# Refining a nanobody against an Actinomadura carrier domain

The target is a carrier domain-containing protein from Actinomadura, possibly just one domain of it: MTGDVVLETLRRIVADSHGEVPEITADSRFADLEIDSLVLLELSVVLERACGVKIFEDELVDAGTARAVAALLRERSAVG

The starting binder is a nanobody (VHH) of 112 residues: EVQLVESGGGLVQAGGSLRLSCVASGIEEPLEFTAWYRQPPGNERDWVATIFGEETLYADSVKGRFTVSRDNAKNTLYLQMNSLEPEDTATYYCWDVFRDIWGQGTLVTVSS

Predicted structure:
Amino acid sequence: MTGDVVLETLRRIVADSHGEVPEITADSRFADLEIDSLVLLELSVVLERACGVKIFEDELVDAGTARAVAALLRERSAVG
Amino acid sequence: EVQLVESGGGLVQAGGSLRLSCVASGIEEPLEFTAWYRQPPGNERDWVATIFGEETLYADSVKGRFTVSRDNAKNTLYLQMNSLEPEDTATYYCWDVFRDIWGQGTLVTVSS
């Protein structure tokens, strides 16, 4: 379920900036999707505002997929 | 047009409980990703709780005391607030994250 929030948020940001959503799955590599740093920065901001968890842009890059980001989100939400 | 309206605020003594509601109108699909924020007098809005699908998240200051829930059939989000403290005094807002819309707020005053 937490993985769904990251994936759907990412898809929404991409759709808003491009007008269409390429096929993005939980295991899609950000680097393969040509997702730029502005998209990842926006994802970081939305997750912080809506979930109370700060995941820095470089951590999103290192995670590389929505599934890995969802795991980070879940881990840090439990620590809060 | 999409509108959110909060209700249920009021004056309550410390230790008491209140249940806030956020009703959405003009929406054909359920509230999927929604948050509660609060703004204490003279301060900025602070995050309180979030619901996405069936998952819930809470700020440390309210964990164990507040519970968020949703009734999709009524397009309504609830915030059950227990063991209220004077520091919980604020105007409470609901926020639809994807649509980026806010309600007008409902005032909660907790007296000592």

Positions are counted sequentially along each chain, not by an antibody numbering scheme. All structures and binding outcomes here come from computation, and none has been measured.

The site brings together two helical stretches of the target, one carrying V5, E8, T9 and R12, the other R49, A50 and C51. At the start, the binder's F33 in CDR1 lies between them. CDR2 reaches target D4, V5, A50 and C51, while CDR3 covers E8, T9, R12, R49 and A50. In the binder's framework, Y37 hydrogen-bonds to the backbone of target R49, and W47 rests on target C51 and G52.

Each round makes one or two replacements in the reference, meaning the best design so far, and is judged against it.

## Round 1: position 99

The replacement is R to N at position 99, in CDR3, where the arginine has no lasting contact with the target. The change is predicted to leave affinity essentially unaltered. Asparagine makes no lasting contact either, which may be why the charge matters so little. The starting design remains the reference.

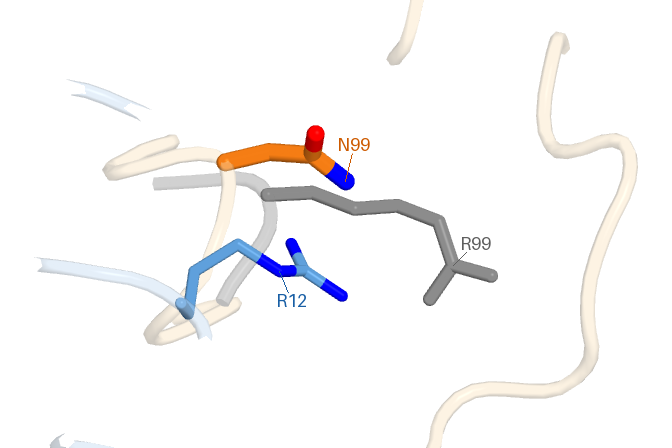
R to N at position 99 near target R12, with the old side chain in gray, the new one in orange and the target in blue. Here and below, any dashes link polar atoms that lie close in one sampled model; the text counts only contacts that most of the models share.

## Round 2: position 33

Next comes F to Q at position 33, whose ring lies against target V5, A50 and C51. Incorporating glutamine is expected to reduce affinity sharply, and it is dropped. The variant has no reliable modelled placement on the target. A flexible polar amide is plausibly a poor substitute for a ring on this nonpolar patch.

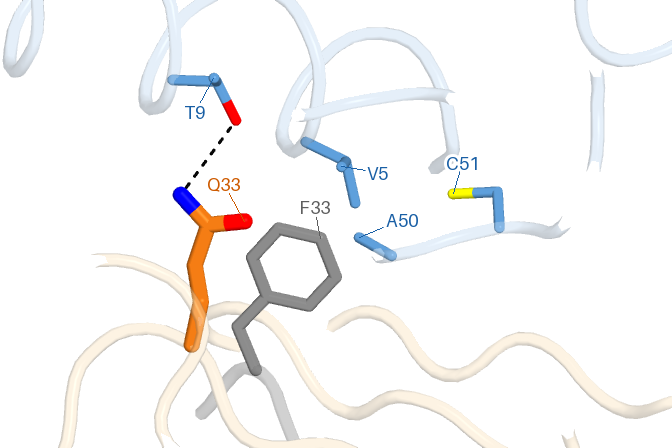
F to Q at position 33, with target V5, T9, A50 and C51.

## Round 3: positions 33 and 52

This round pairs F to R at position 33 with F to Y at position 52. F33 covers target V5, A50 and C51, while F52, in CDR2, touches D4 and V5. The variant is predicted to bind worse and is set aside. Its position on the target is uncertain. Putting a charge on the nonpolar patch may be costly, but the two effects cannot be separated.

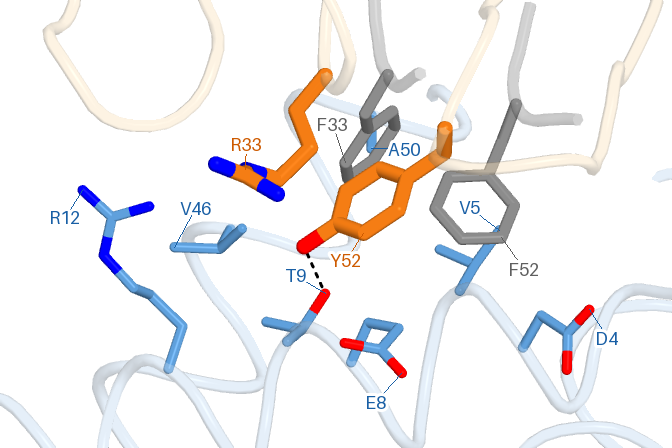
F to R at position 33 and F to Y at position 52, with target residues including D4, V5, E8 and A50.

## Round 4: positions 54 and 95

The replacements are E to I at position 54, a CDR2 residue with no stable contact, and W to R at position 95, where the CDR3 tryptophan lies on target R49 and A50. In silico, affinity is on par with the reference, which stays.

I54 remains out of contact. R95 leans on target R49, bringing two positive charges together, and the binder shifts. Binder V97 now touches R49 and forms a backbone hydrogen bond with it, and binder F98 reaches V46. These gains may offset the repulsion.

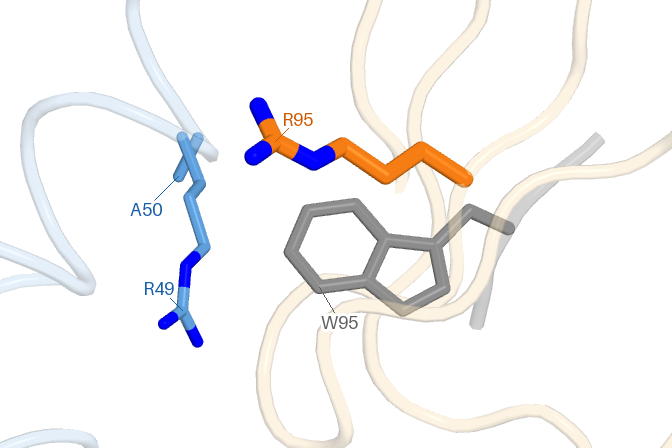
W to R at position 95, with target R49 and A50.

## Round 5: position 53

Here the replacement is G to R at position 53, a CDR2 glycine with no persistent target contact. The models indicate that it probably improves binding. R53 forms a salt bridge with target E8, and binder L57 picks up a contact with M1. The likely benefit is a long, positive side chain reaching an acid that glycine could not. This variant becomes the reference.

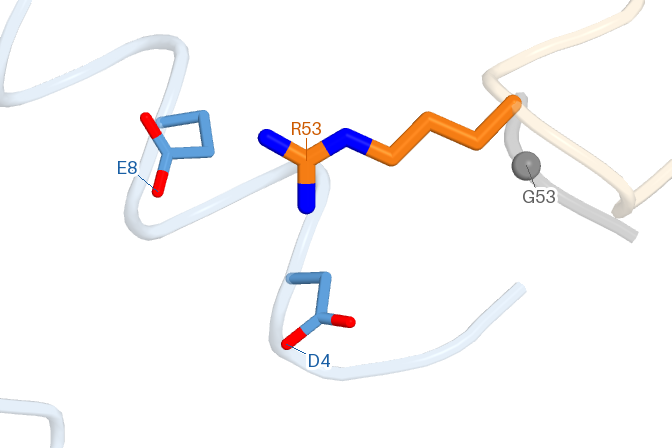
G to R at position 53, with target D4 and E8.

## Round 6: positions 52 and 57

Two CDR2 replacements come together: F to H at position 52 and L to Y at position 57. In the reference, F52 touches target D4, V5 and E8, and L57 touches M1 and C51. Their predicted effect is to improve binding, and both are carried forward.

H52 lies against target G3, D4 and V5 and hydrogen-bonds to E8, while Y57 keeps C51 but leaves M1. Histidine offers both a flat ring and a hydrogen-bond donor, which should suit this acidic edge, although the gain belongs to the pair.

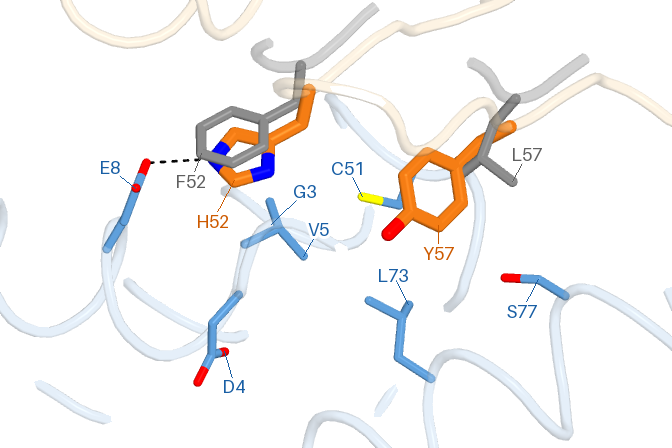
F to H at position 52 and L to Y at position 57, with target residues including D4, V5, E8 and C51.

## Round 7: position 33

The replacement is F to I at position 33, whose ring now contacts target V5 and A50. This change decreases predicted affinity and is not kept. I33 reaches only V5, and binder H52 and R53 lose their hydrogen bond and salt bridge to E8. New contacts from binder E55 to D4 and Y57 to V5 evidently do not compensate. Being hydrophobic seems insufficient here, as the ring may also help position CDR2.

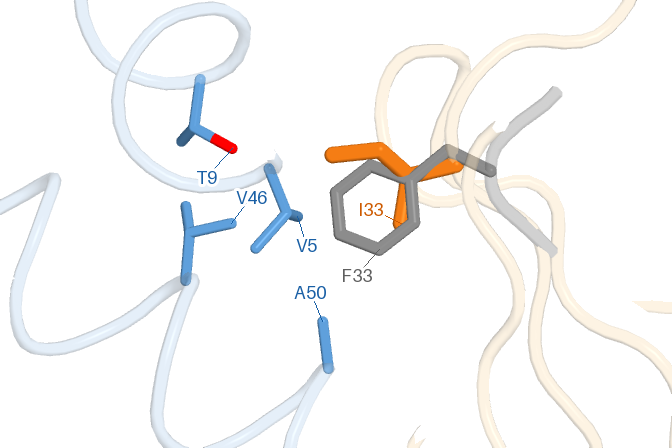
F to I at position 33, with target V5, T9, V46 and A50.

## Round 8: position 95

This round tries W to T at position 95, where tryptophan spans target R49 and A50. Incorporating threonine is predicted to reduce affinity, so W95 stays. T95 only grazes R49. Binder Y37 gains contact with R49 and a hydrogen bond to the E48 backbone, while Y57 trades C51 for M1. Threonine is probably too short to cover the stem of R49, which tryptophan and arginine both reach.

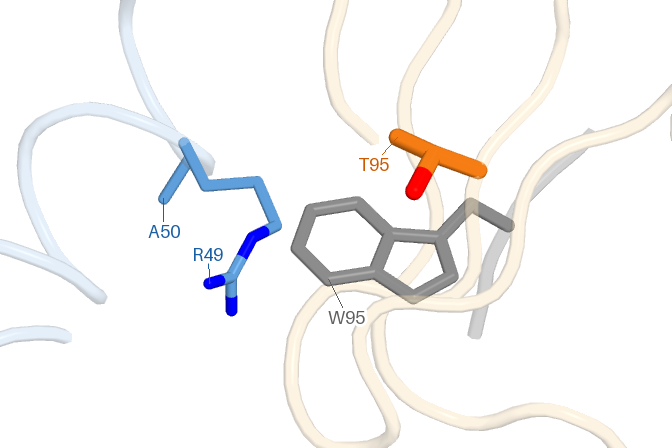
W to T at position 95, with target R49 and A50.

## Round 9: positions 55 and 98

The pair is E to Q at position 55, which has no regular contact, and F to Y at position 98, whose CDR3 ring rests on target E8, T9 and R12. The modelled variant binds much worse and is discarded. Q55 makes no lasting contact, and Y98 retains only R12. Reduced packing or the lost negative charge could contribute, but this round cannot say which.

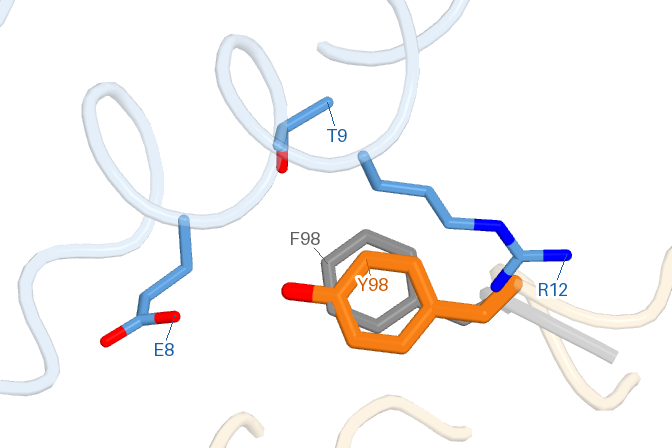
F to Y at position 98, with target E8, T9 and R12.

## Round 10: positions 33 and 95

F to L at position 33 is combined with W to N at position 95. The original rings touch target V5 and A50, and R49 and A50, respectively. In silico, affinity declines steeply, and neither replacement is kept.

L33 merely brushes V5, T9 and A50, and N95 contacts only R49. Binder W47 loses A50, and Y57 moves from C51 to M1 and T2. Thinner packing around A50 likely outweighs a new salt bridge from binder E32 to target R12.

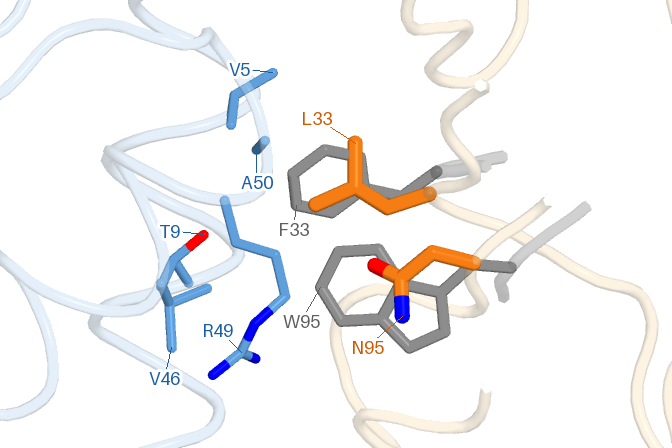
F to L at position 33 and W to N at position 95, with target residues including V5, R49 and A50.

## Round 11: position 57

The replacement is Y to M at position 57, where tyrosine sits against target C51. Going by the prediction, it probably impairs binding severely, so Y57 stays. M57 touches M1 and C51, and binder E55 hydrogen-bonds to the T2 backbone, but binder W47 loses A50. A flexible chain may seat the binder less well than a rigid ring does.

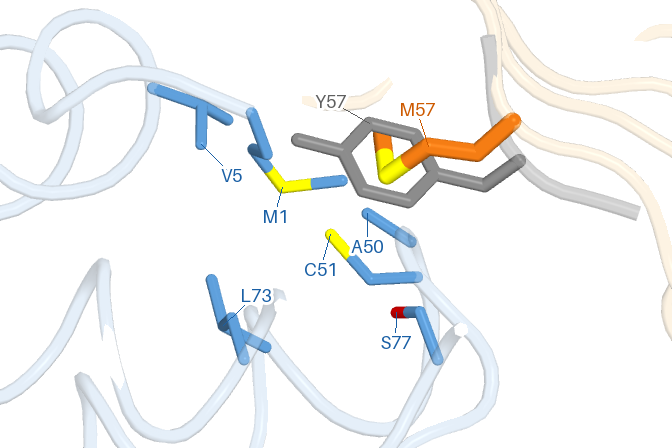
Y to M at position 57, with target residues including M1, C51 and L73.

## Round 12: positions 33 and 99

Here F to L at position 33 accompanies R to H at position 99. F33 lies on target V5 and A50, whereas R99 only skims R12. The computed effect is a large reduction in binding, and the reference stands. No dependable binding arrangement emerges. Earlier rounds make the loss of F33 the likelier cause, though histidine is not tested alone.

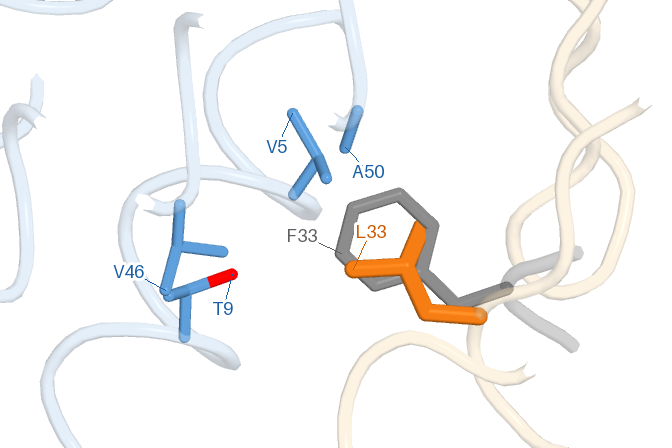
F to L at position 33, with target V5, T9, V46 and A50.

## Round 13: positions 33 and 50

The replacements are F to I at position 33 and T to V at position 50. F33 touches target V5 and A50, and T50, in CDR2, both touches A50 and hydrogen-bonds to its backbone. Together the changes greatly decrease predicted affinity and are dropped. The complex cannot be modelled with confidence. Valine resembles threonine in shape but lacks its hydroxyl, so a lost hydrogen bond may add to the cost of isoleucine seen in round 7.

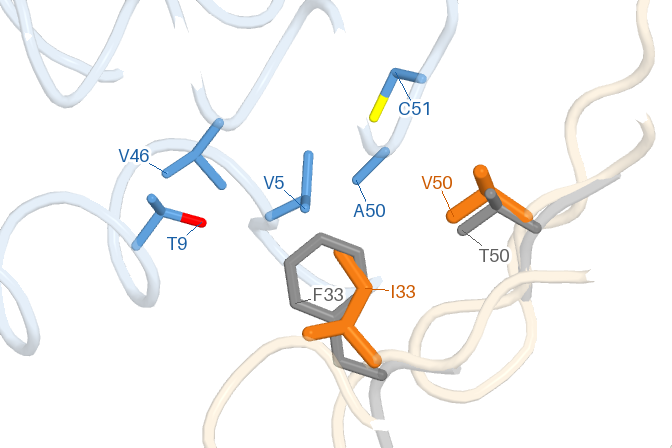
F to I at position 33 and T to V at position 50, laid onto the earlier design's pose, with target residues including V5, A50 and C51.

## Round 14: position 57

Next is Y to E at position 57, replacing the ring beside target C51. Incorporating glutamate is expected to reduce affinity heavily, and tyrosine is retained. E57 leaves C51 and makes only glancing contact with S77, although binder D100 gains a salt bridge to target R49. A carboxylate is probably ill suited to this largely nonpolar spot.

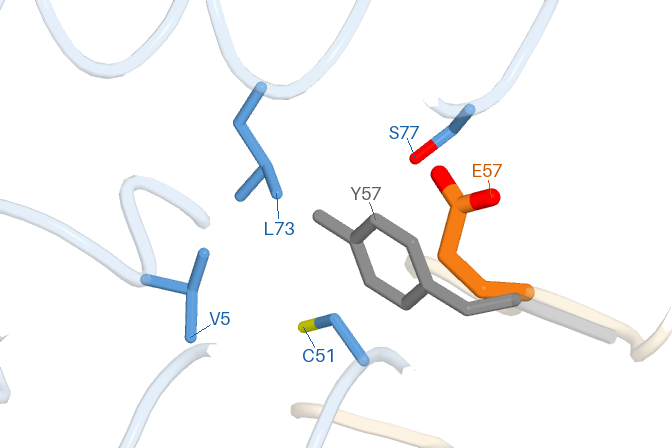
Y to E at position 57, with target V5, C51, L73 and S77.

## Round 15: position 98

F to Y at position 98 now appears alone, altering the ring on target E8, T9 and R12. The variant is predicted to bind about as well, and the reference keeps F98. Y98 lies on T9 and R12 and forms hydrogen bonds with T9, including its backbone, perhaps balancing the lost E8 contact. The large drop in round 9 therefore points to the replacement of binder E55, or to the combination.

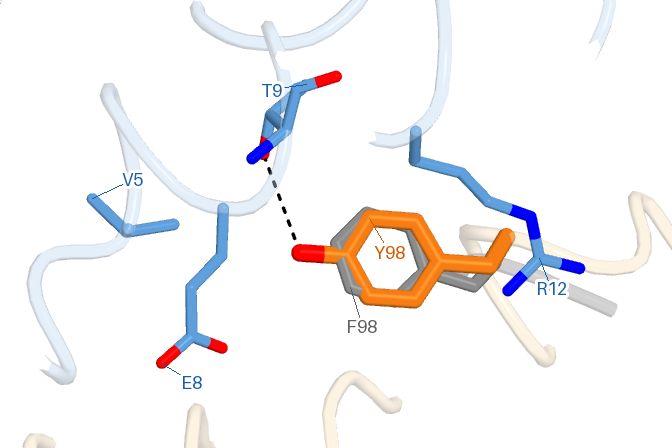
F to Y at position 98, with target V5, E8, T9 and R12.

## Round 16: position 32

The replacement is E to M at position 32, a CDR1 residue without a stable target contact. In silico, affinity improves over the reference, and M32 is carried forward. Methionine has no stable contact either, so the contacts do not explain the gain.

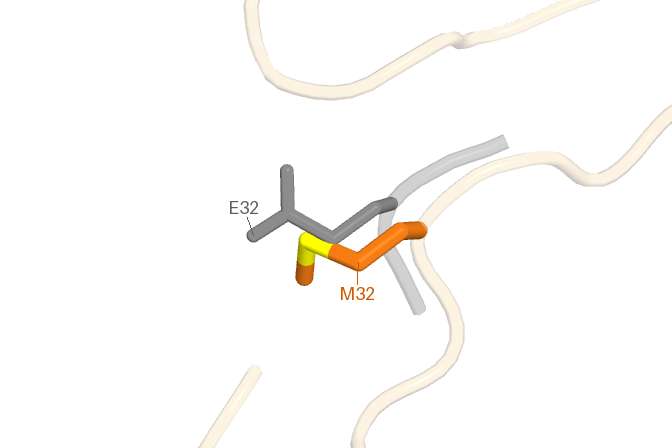
E to M at position 32, with no target residue close enough to be drawn.

## Round 17: position 98

This round tries F to P at position 98, where phenylalanine covers target E8, T9 and R12. The models suggest it probably impairs binding, so F98 stays. P98 touches only R12. Proline constrains the backbone and likely lacks the reach that lets phenylalanine or tyrosine lie along this helix.

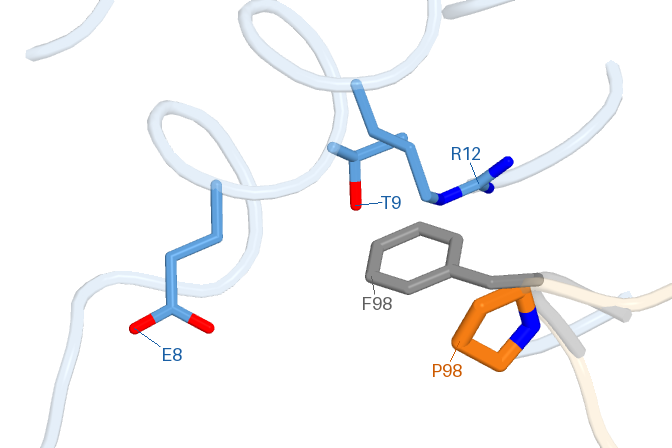
F to P at position 98, with target E8, T9 and R12.

## Round 18: position 57

The replacement is Y to F at position 57, removing the hydroxyl from the ring against target C51. Its predicted effect is to improve binding, and the variant becomes the reference.

F57 touches both C51 and L73. Binder E55 gains a salt bridge with target R74, though it also comes near the like-charged D4. Without its hydroxyl, the ring may settle more fully onto the nonpolar surface.

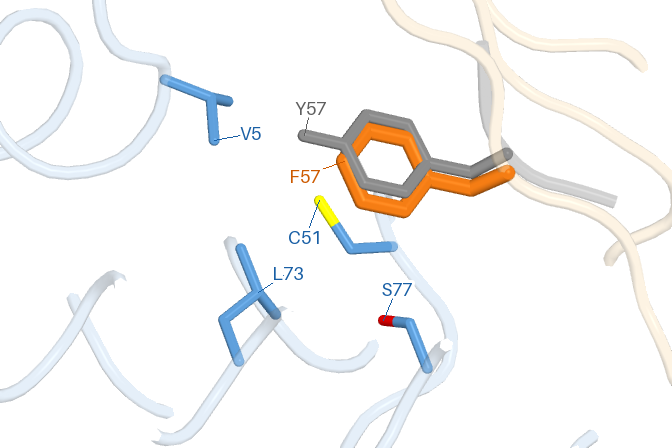
Y to F at position 57, with target V5, C51, L73 and S77.

## Round 19: position 57

Here the replacement is F to V at position 57, whose ring contacts target C51 and L73. The change decreases predicted affinity sharply and is not kept. V57 touches only M1. Binder W47 loses A50 and R53 loses G3, while E55 moves from D4 toward T2. Valine is probably too small to fill the ring's place.

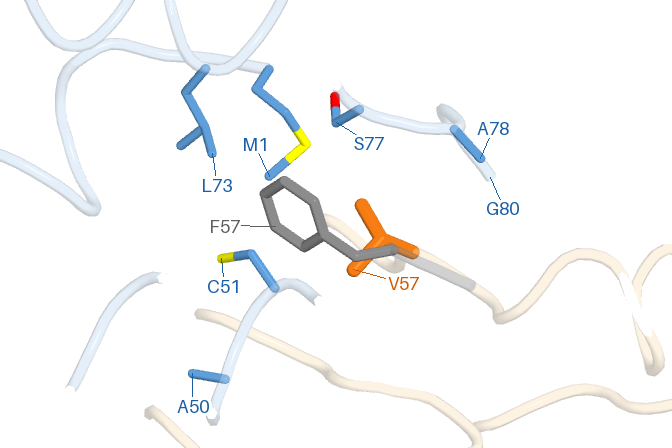
F to V at position 57, with target residues including M1, C51 and L73.

## The resulting design

The best design overall comes from round 18: EVQLVESGGGLVQAGGSLRLSCVASGIEEPLMFTAWYRQPPGNERDWVATIHREETFYADSVKGRFTVSRDNAKNTLYLQMNSLEPEDTATYYCWDVFRDIWGQGTLVTVSS

It differs from the start by E to M at position 32, F to H at position 52, G to R at position 53 and L to F at position 57. It is predicted to bind far better than the starting nanobody, with a confidently modelled interface.

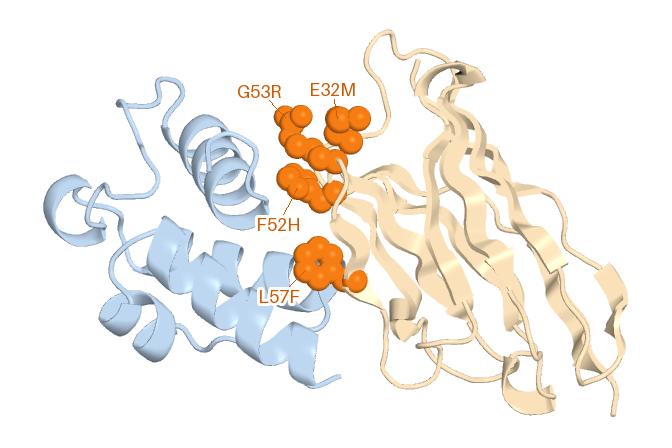
The whole final complex, with the target in pale blue, the binder in pale orange and the side chains that differ from the start as orange spheres.

## What this target wants from a binder

The predictions favor aromatic rings on the target's nonpolar surface. Binder F33 covers V5 and A50, and every variant lacking it fares worse. Position 57 does best with phenylalanine against C51 and L73, followed by tyrosine. Position 98 accepts either ring along T9 and R12. Position 95 appears to need a large side chain against R49: tryptophan serves, and arginine keeps pace only in a double variant with a shifted pose.

Around this core, the models favor polar partners for target E8, namely a salt bridge from binder R53 and a hydrogen bond from H52, the latter introduced only as part of a pair. Binder Y37, W47 and T50 hydrogen-bond to the target backbone at R49 and A50, and E55 pairs with R74. These look worth keeping, though none is tested alone. M32 is favored for reasons the contacts do not reveal.

The predictions argue against aliphatic or polar substitutes for F33, against methionine, valine or glutamate at position 57, against short polar residues at position 95, and against proline at position 98. A new hydrogen bond or salt bridge elsewhere seldom makes up for a lost ring.